# An antibody Fv against a dioxygenase LigA domain protein

The target is an extradiol ring-cleavage dioxygenase LigAB LigA subunit domain-containing protein from Alphaproteobacteria.

Target sequence: MTDYWLNKLIFELQGPDGKDQWSNDRANVIARYPLLPEVKEALLQDDIGTLLPLMNPYLMRFFLLLLGHDDQQSIALLEKFQTDNDRERLNG

Starting antibody: VH: QVQLQQSAAELARPGASVKMSCKASGYRSIPLNIHWVKQRPGQGLEWIGYIFPILDLAEYNQNFKDKTTLTADKSSSTAYMQLNSLTSEDSAVYYCARALNGILFVYWGQGTLVTVSA VL: DIVLTQSPASLAVSLGQRATISCRASESVVDNGINYLNWFQQTPGQPPKLLIYGASNLASGVPARFSGSGSGTDFSLNIHPMEEDDTAMYFCQQGKSKPYTFGGGTKLEIK

Modelled complex:
């Protein structure tokens, strides 16, 4: 299930100054949105395991690049994420 | 509480190998990266390399490529570093660290002292 | 490899005064407008502690008496006012290019 305020935050970081704001003062960016406490902590810790299931697929690659991963790493992480979700569905 | 707990000090002879561990706790999922840093007594810090446990991907500082092997066990959230062919130059404290934004070393283990003596 | 040269190697500062530590990079540590230059504090027997990231951003929980400045190749760490707890080694570190590198360190102590 996606999280509205998380996706709004990530979407708005695509704007002109978003990368700079995130890199220089992510706590301030996070504070501007009414995020659940566990989502705030996940954002502060680069906890993609908690965050990616809450994101629209459209935003996932941008977010991984924002966290400092290159394109190759981001694609590999997304493929691993999708494989793990498929495995859990088949087992569940 | 995010924590990195490193294994105990090692005493070894020249030519031997040692393998140390760095266990991550306080995460809901396995850490994206674990970096390793060497510090000789009274000297500066040297970046050894890092591992992405999820991808089984390790990258090394060229100066350490033939000296070290980085591995991880995803099920136990533990990273390992093996030092081979020990010499007195390998006597140091070895830290593991977790980076945010790929390069900000925010979380550090307490260090593992390796002493190489004849 | 990007070489980071710190100066001075050792510095003694009276309580309440300003300490200034310099770090010079052998090439620019800027990428897309971001300075990949960080500062660490290390007390004896402890791991390094992040103080400043991106040249001038204060890390969480770090007192406001610490500040960083500079861009490109020339950077400074300032401590004002100097307090007893600030006696430590200080290192700059670049994260722009692998291998990531550290400065040689500056020992700061009370005069």
């Amino acid at each position: 299930m996606t999280d509205y305020w998380l996706n709004k935050l990530i979407f708005e970081l695509q704007g002109p100054d978003g990368k700079d704001q995130w890199s220089n003062d992510r706590a301030n960016v996070i504070a501007r949105y009414p995020l659940l406490p566990e989502v705030k902590e996940a954002l502060l810790q680069d906890d993609i395991g908690t965050l990616l299931p809450l994101m629209n697929p459209y935003l996932m690659r941008f977010f991984l690049l924002l966290l400092g991963h290159d394109d190759q790493q981001s694609i590999a992480l997304l493929e691993k994420f999708q494989t793990d979700n498929d495995r859990e569905r088949l087992n569940g | 509480q995010v924590q990195l707990q490193q294994s105990a000090a090692e005493l070894a002879r020249p030519g031997a190998s040692v393998k140390m561990s760095c266990k991550a706790s306080g995460y809901r999922s396995i850490p994206l990266n674990i970096h390793w840093v060497k510090q000789r007594p009274g000297q500066g810090l040297e970046w050894i390399g890092y591992i992405f446990p999820i991808l089984d991907l390790a990258e090394y500082n060229q100066n350490f490529k033939d000296k070290t092997t980085l591995t991880a066990d995803k099920s136990s959230s533990t990273a390992y570093m093996q030092l081979n062919s020990l010499t007195s130059e390998d006597s140091a404290v070895y830290y593991c660290a977790r980076a945010l934004n790929g390069i900000l070393f925010v979380y550090w283990g307490q260090g593992t002292l390796v002493t190489v003596s004849a | 490899d990007i070489v980071l040269t710190q100066s001075p190697a050792s510095l003694a500062v009276s309580l309440g005064q300003r300490a200034t530590i310099s770090c010079r990079a052998s090439e620019s540590v800027v990428d897309n407008g971001i300075n990949y230059l960080n500062w660490f504090q290390q007390t004896p027997g402890q791991p390094p502690k992040l103080l400043i990231y991106g040249a001038s951003n204060l890390a969480s929980g770090v007192p406001a008496r610490f500040s960083g400045s500079g861009s490109g190749t020339d950077f400074s760490l300032n401590i004002h006012p100097m307090e007893e707890d600030d006696t430590a080694m200080y290192f700059c570190q670049q994260g722009k290019s692998k291998p990531y590198t550290f400065g040689g360190g500056t020992k700061l102590e009370i005069k």

Antibody residues carry H: for the heavy chain or L: for the light chain and are numbered sequentially along each; target residues have no prefix. At the start, CDR-H3 meets R26, Q45 and D46, with CDR-H1 beside it at D47, I48 and T50. CDR-H2 covers H69 and the helix bearing Q73, A76, L77 and K80, while the light chain reaches N24.

All structures and outcomes here come from computation, not from laboratory measurement. Each variant is built on and compared with the baseline, the best design so far.

## The heavy-chain loops

What does H:L100R + H:Y107D do to predicted affinity?

Result: It lowers it. In the baseline, H:L100 rests against Q45 and D46, and H:Y107 lies against Q45 and hydrogen bonds to it. Charged replacements may suit this close fit poorly, but the variant has no reliable modelled position from which to read new contacts.

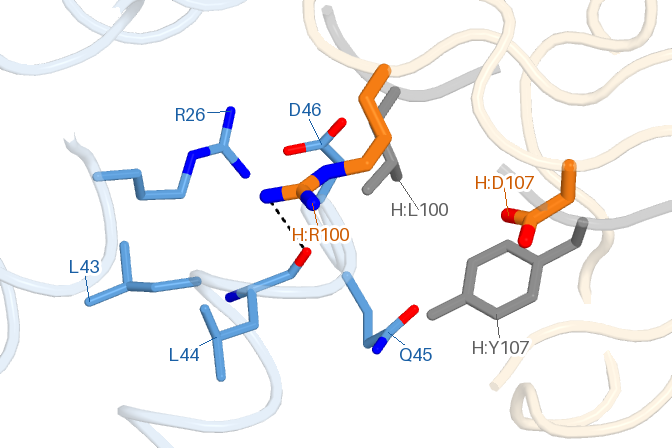
H:L100R + H:Y107D near R26, Q45 and D46, with old side chains in gray, new ones in orange and target residues in blue. The close-ups each come from a single predicted structure, whose polar contacts are dashed; a bond that most other predictions lack is treated as absent in the text.

Does predicted binding rise after H:Y50I + H:L55I?

Result: No, it falls sharply. Isoleucine cannot make the hydrogen bond from H:Y50 to Q73, and its branching near the backbone may disturb the fit H:L55 has with A76 and L77. The variant's placement is uncertain, and either replacement could be responsible.

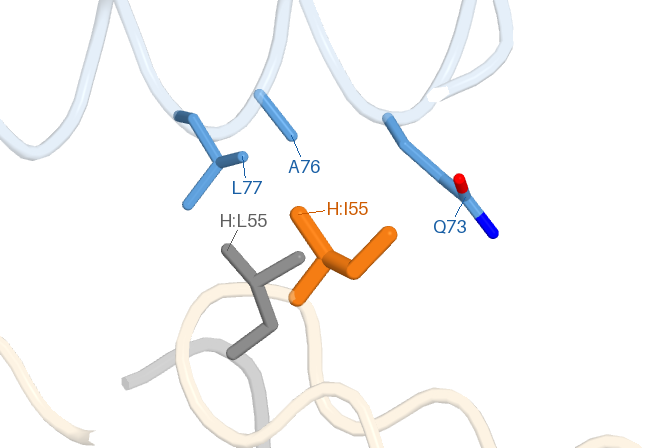
H:L55I beside Q73, A76 and L77.

Is H:I103F positive, negative or null for predicted affinity?

Result: Positive, most likely, and it enters the baseline. Neither isoleucine nor phenylalanine at this CDR-H3 position keeps a consistent contact with the target, so contacts do not explain the gain. The ring might support the loop from within the antibody.

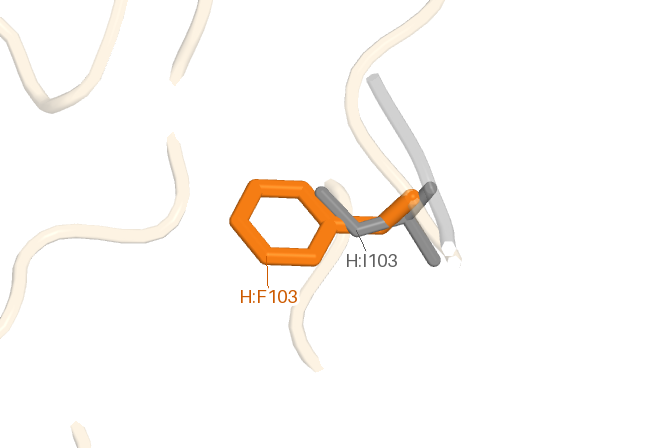
H:I103F, with no target residue close enough to be drawn.

Does H:R98Y + H:L100F raise, lower or preserve modelled binding?

Result: It lowers it greatly. H:R98 hydrogen bonds to both the backbone and side chain of Q45, which H:L100 also touches. No dependable complex emerges for the variant; rigid aromatic rings may crowd this spot while giving up the arginine's bonds.

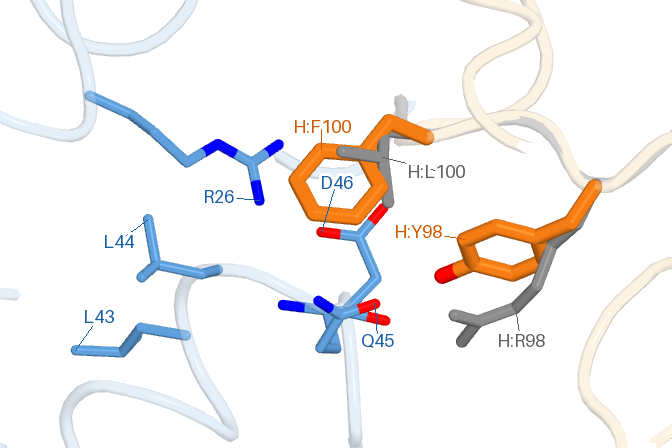
H:R98Y + H:L100F near L44, Q45 and D46, with the variant laid onto the earlier design's pose.

Is H:Y27R + H:L55A expected to bind worse than the baseline?

Result: Yes, far worse. H:Y27 only grazes E41, whereas H:L55 nestles against A76, L77 and K80. Alanine would leave much of that helix surface uncovered, a plausible cause, although the replacements come together and the new geometry is unresolved.

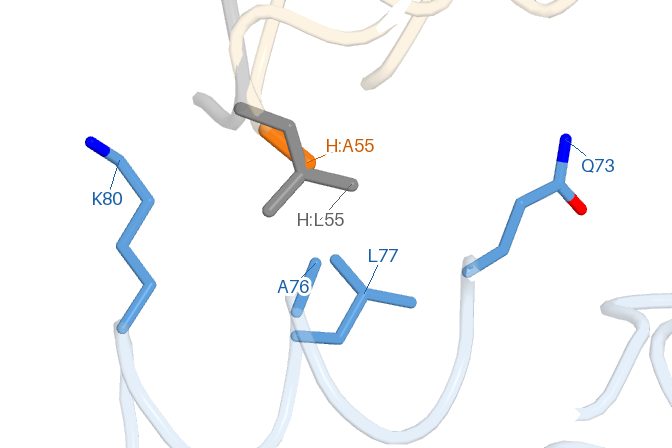
H:L55A facing Q73, A76, L77 and K80.

What does H:S29A + H:L100M do to computed affinity?

Result: It lowers it steeply. Alanine lacks the hydroxyl with which H:S29 bonds to D47. Methionine stays hydrophobic, but is longer and more flexible than the leucine against Q45 and D46. Either change could matter, and the model cannot place the variant with confidence.

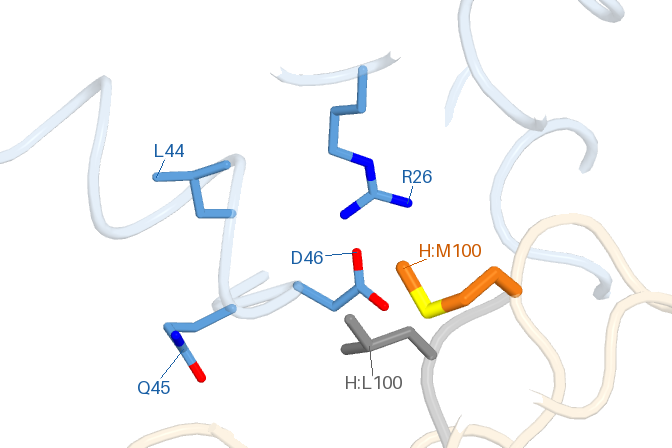
H:L100M near R26, Q45 and D46.

## CDR-L1 and the heavy-chain surface

Does predicted binding rise after H:N101G + L:I34T?

Result: No, it drops a long way. H:N101 hydrogen bonds to R26 and, through its backbone, to D46; L:I34 leans on S23. Glycine removes the side chain that reaches R26 and may loosen CDR-H3. That remains an inference, since the variant gives no trustworthy bound structure.

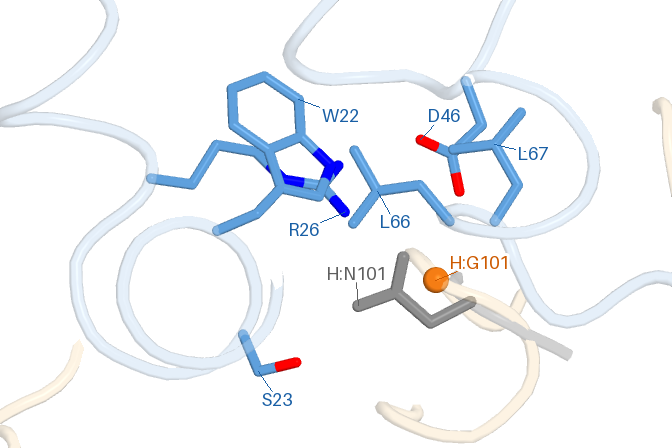
H:N101G among W22, R26, D46 and L67.

Is H:L32W positive, negative or null for modelled affinity?

Result: Null, most likely, so the baseline keeps leucine. H:L32 sits against I48 and H69, while tryptophan only brushes Q45. Elsewhere, H:L57 gains contact with Q73, which may offset the lost packing. The extra bulk brings no evident benefit.

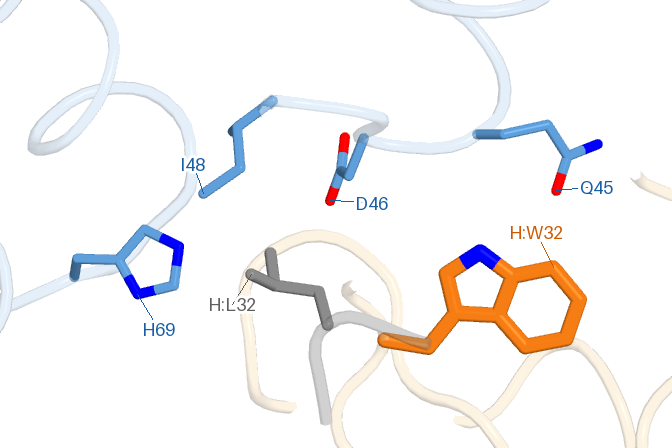
H:L32W near Q45, D46, I48 and H69.

Does H:I54S + H:L100I raise, lower or preserve predicted binding?

Result: It lowers it severely. H:I54 contacts I48, L77 and K80, a largely nonpolar surface that small, polar serine would cover poorly. H:L100I also alters the shape presented to Q45 and D46. The effects cannot be separated, and the new contacts are uncertain.

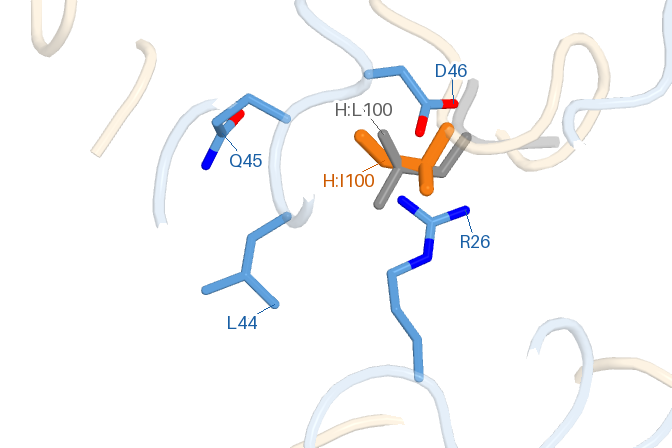
H:L100I beside L44, Q45 and D46.

Is L:G33K + L:I34T predicted to bind worse than the baseline?

Result: No, better, and both replacements are carried forward. L:G33 hardly reaches D20, but lysine forms a salt bridge with D17, lies against D20 and bonds to it through its own backbone. L:T34 trades the isoleucine's packing on S23 for hydrogen bonds to D20 and N24. L:N32 also engages D20, while H:R28 loses its bond to T50.

Positive charge and hydrogen bond donors appear to suit this acidic patch. L:I34T also accompanies H:N101G above, which casts suspicion on the glycine there without proving it responsible.

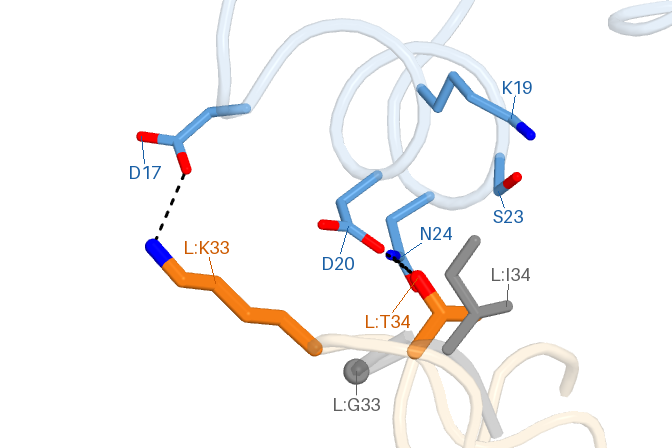
L:G33K + L:I34T beside D17, D20, S23 and N24.

What does H:L32Y + H:L100P do to expected affinity?

Result: It lowers it greatly. H:L32 now makes only glancing contact with D46 and I48, while H:L100 still fits against Q45 and D46. Proline shortens that reach and constrains the backbone, so it may distort CDR-H3, though no reliable structure shows this.

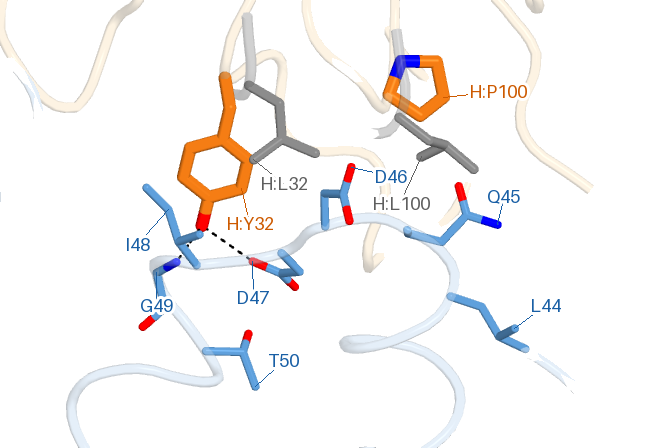
H:L32Y + H:L100P along the target stretch from L44 to T50.

Does computed binding rise after H:I30Y + H:L100P?

Result: No, it falls heavily. H:I30 has no persistent target contact to lose, and the variant's position is again unclear. A large loss with a different partner strengthens the inference that proline is a poor substitute for the leucine at Q45 and D46.

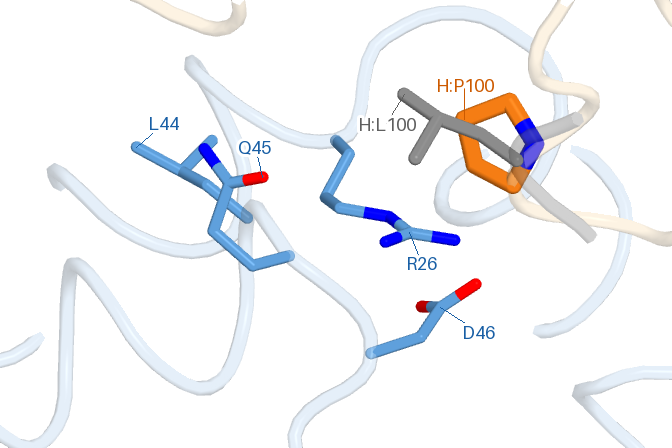
H:L100P near R26, Q45 and D46.

## The light-chain framework and the loops around the site

Is H:L32Y + L:Y53N positive, negative or null for predicted affinity?

Result: Positive, most likely, and both join the baseline. Where leucine skims D46 and I48, H:Y32 presses against D46 and hydrogen bonds to H69. In the framework, L:Y53 touches N24 and bonds to its backbone; the smaller asparagine bonds to the backbone of S23 instead. H:R28 gains a salt bridge with D47, and H:R98 a hydrogen bond to Q45.

Tyrosine's ring and polar tip may suit the space between D46 and H69, but neither replacement can claim the gain alone. Its acceptance here further implicates proline in H:L32Y + H:L100P.

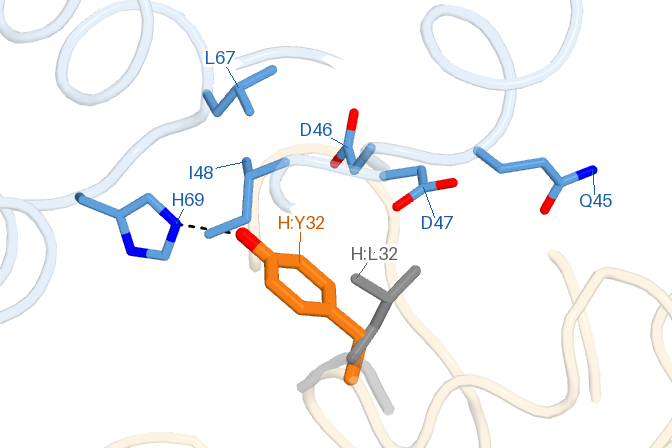
H:L32Y near D46, I48 and H69.

Does L:N53K raise, lower or preserve modelled binding?

Result: It lowers it. The asparagine's bond to the S23 backbone disappears, lysine scarcely meets N24, and L:T34 loses its own bond to N24. Because this replacement comes alone, the loss belongs to it. A long, charged side chain seems less suited to these close polar contacts.

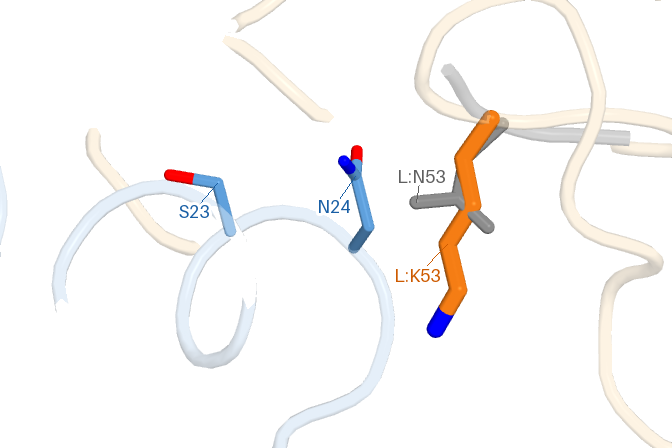
L:N53K beside S23 and N24.

Is H:I30K + L:N32T expected to bind worse than the baseline?

Result: Yes, worse. L:N32 hydrogen bonds to D20, which the shorter threonine only grazes. Neither H:I30 nor its replacement holds a steady target contact, but nearby H:Y27 loses its hold on Q45 and D47. New contacts, from H:R28 to D47 and from the backbones of L:K33 and L:N35 to N24, apparently fail to compensate.

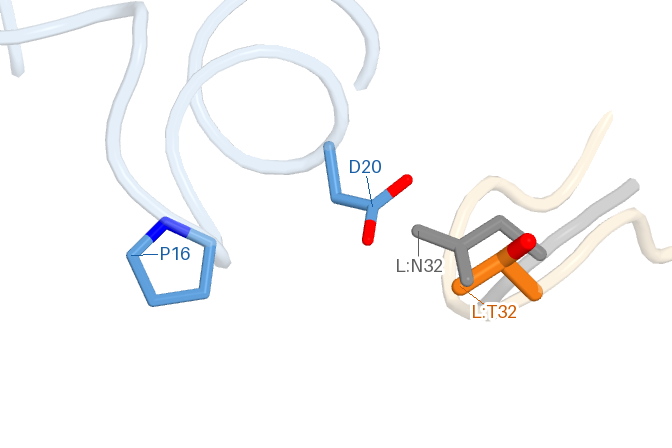
L:N32T near P16 and D20.

What does H:Y27D + H:G102S do to predicted affinity?

Result: It lowers it. H:Y27 lies across E41, Q45 and D47 and hydrogen bonds to D47. Aspartate keeps none of this and may be repelled by the acidic residues. H:S102 bonds to the backbone of L67 and touches G68, where glycine only brushes L67, and H:R28 settles against E41, A42 and Q45. Losing the tyrosine may outweigh these additions, though serine's own effect is unknown.

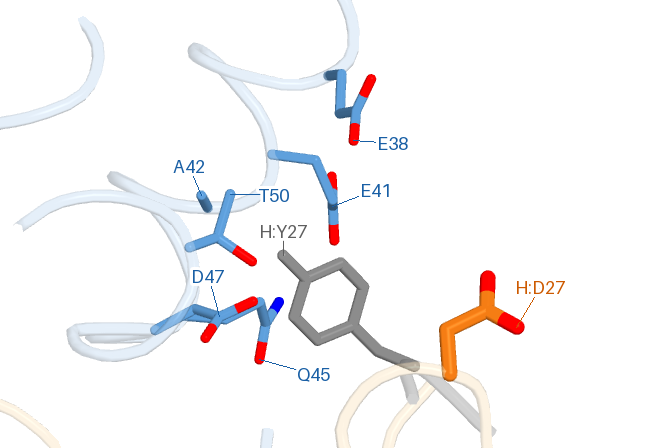
H:Y27D facing E38, E41, Q45 and D47.

Does modelled binding rise after H:F52Y + L:N32H?

Result: Yes, it rises, and both replacements are kept. H:Y52 retains the phenylalanine's packing against H69 and L77 and adds a hydrogen bond to H69. L:H32 bonds to D20 as asparagine does and also rests against it. L:K33 gains packing with D17, while H:Y32 loses its packing with D46 and L:D31 its salt bridge with K19. Each replacement extends an existing contact, which may explain their joint gain.

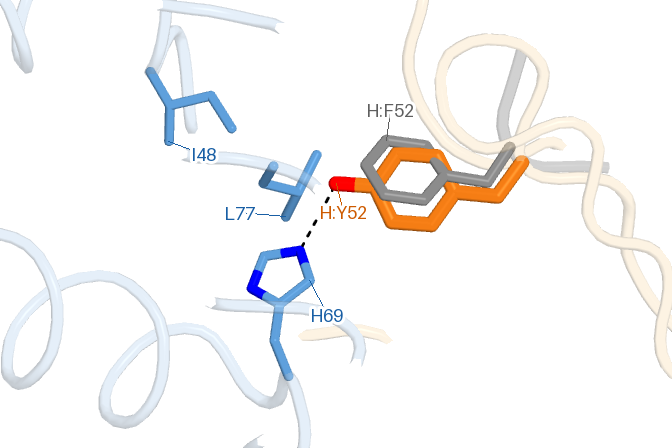
H:F52Y beside I48, H69 and L77.

## The whole interface

The best design overall is H:L32Y + H:F52Y + H:I103F + L:N32H + L:G33K + L:I34T + L:Y53N. It is predicted to bind far better than the starting antibody, and its interface is modelled with confidence.

Final antibody: VH: QVQLQQSAAELARPGASVKMSCKASGYRSIPYNIHWVKQRPGQGLEWIGYIYPILDLAEYNQNFKDKTTLTADKSSSTAYMQLNSLTSEDSAVYYCARALNGFLFVYWGQGTLVTVSA VL: DIVLTQSPASLAVSLGQRATISCRASESVVDHKTNYLNWFQQTPGQPPKLLINGASNLASGVPARFSGSGSGTDFSLNIHPMEEDDTAMYFCQQGKSKPYTFGGGTKLEIK

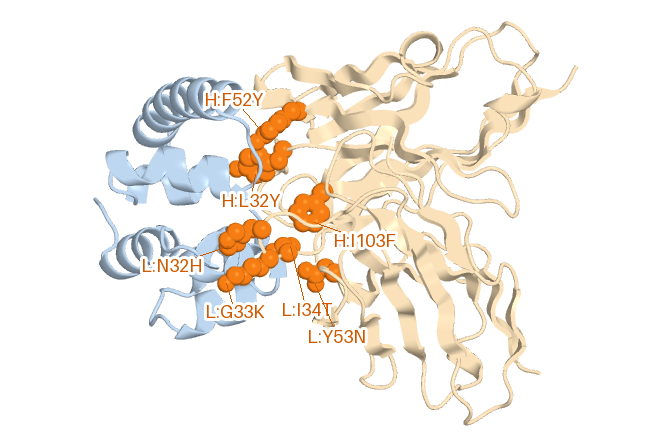
The final complex, with the target in pale blue, the antibody in pale orange and side chains that differ from the start as orange spheres.

At the centre, the predictions favor keeping H:R98, H:L100, H:N101 and H:Y107, which combine hydrogen bonds and close packing around R26, Q45 and D46. In the same loop they prefer phenylalanine to isoleucine at H:103, the only gain traced to a single replacement, although it shows no steady target contact.

Along the helix from Q73 to K80, they favor hydrophobic H:I54, H:L55 and H:L57, with tyrosines H:Y50 and H:Y52 bonding to Q73 and nearby H69. The acidic surface at E38, E41 and D47 is matched by aromatic H:Y27 and positive H:R28. Around D17, D20, S23 and N24, the preference is for a positive charge at L:K33 and hydrogen bonding groups at L:H32, L:T34, L:N53 and L:N57. H:Y32 arrives in a favorable pair, but its contacts do not persist in the final model.

The predictions disfavor lysine at L:53 and every variant that replaces H:L100, even with isoleucine or methionine. They also argue against shrinking H:I54, shrinking or reshaping H:L55, placing a charge at H:27, and removing the hydrogen bonding side chains of H:Y50, H:R98 or H:N101. Apart from L:N53K, these cautions rest on paired replacements, so the cost of each alone remains an inference.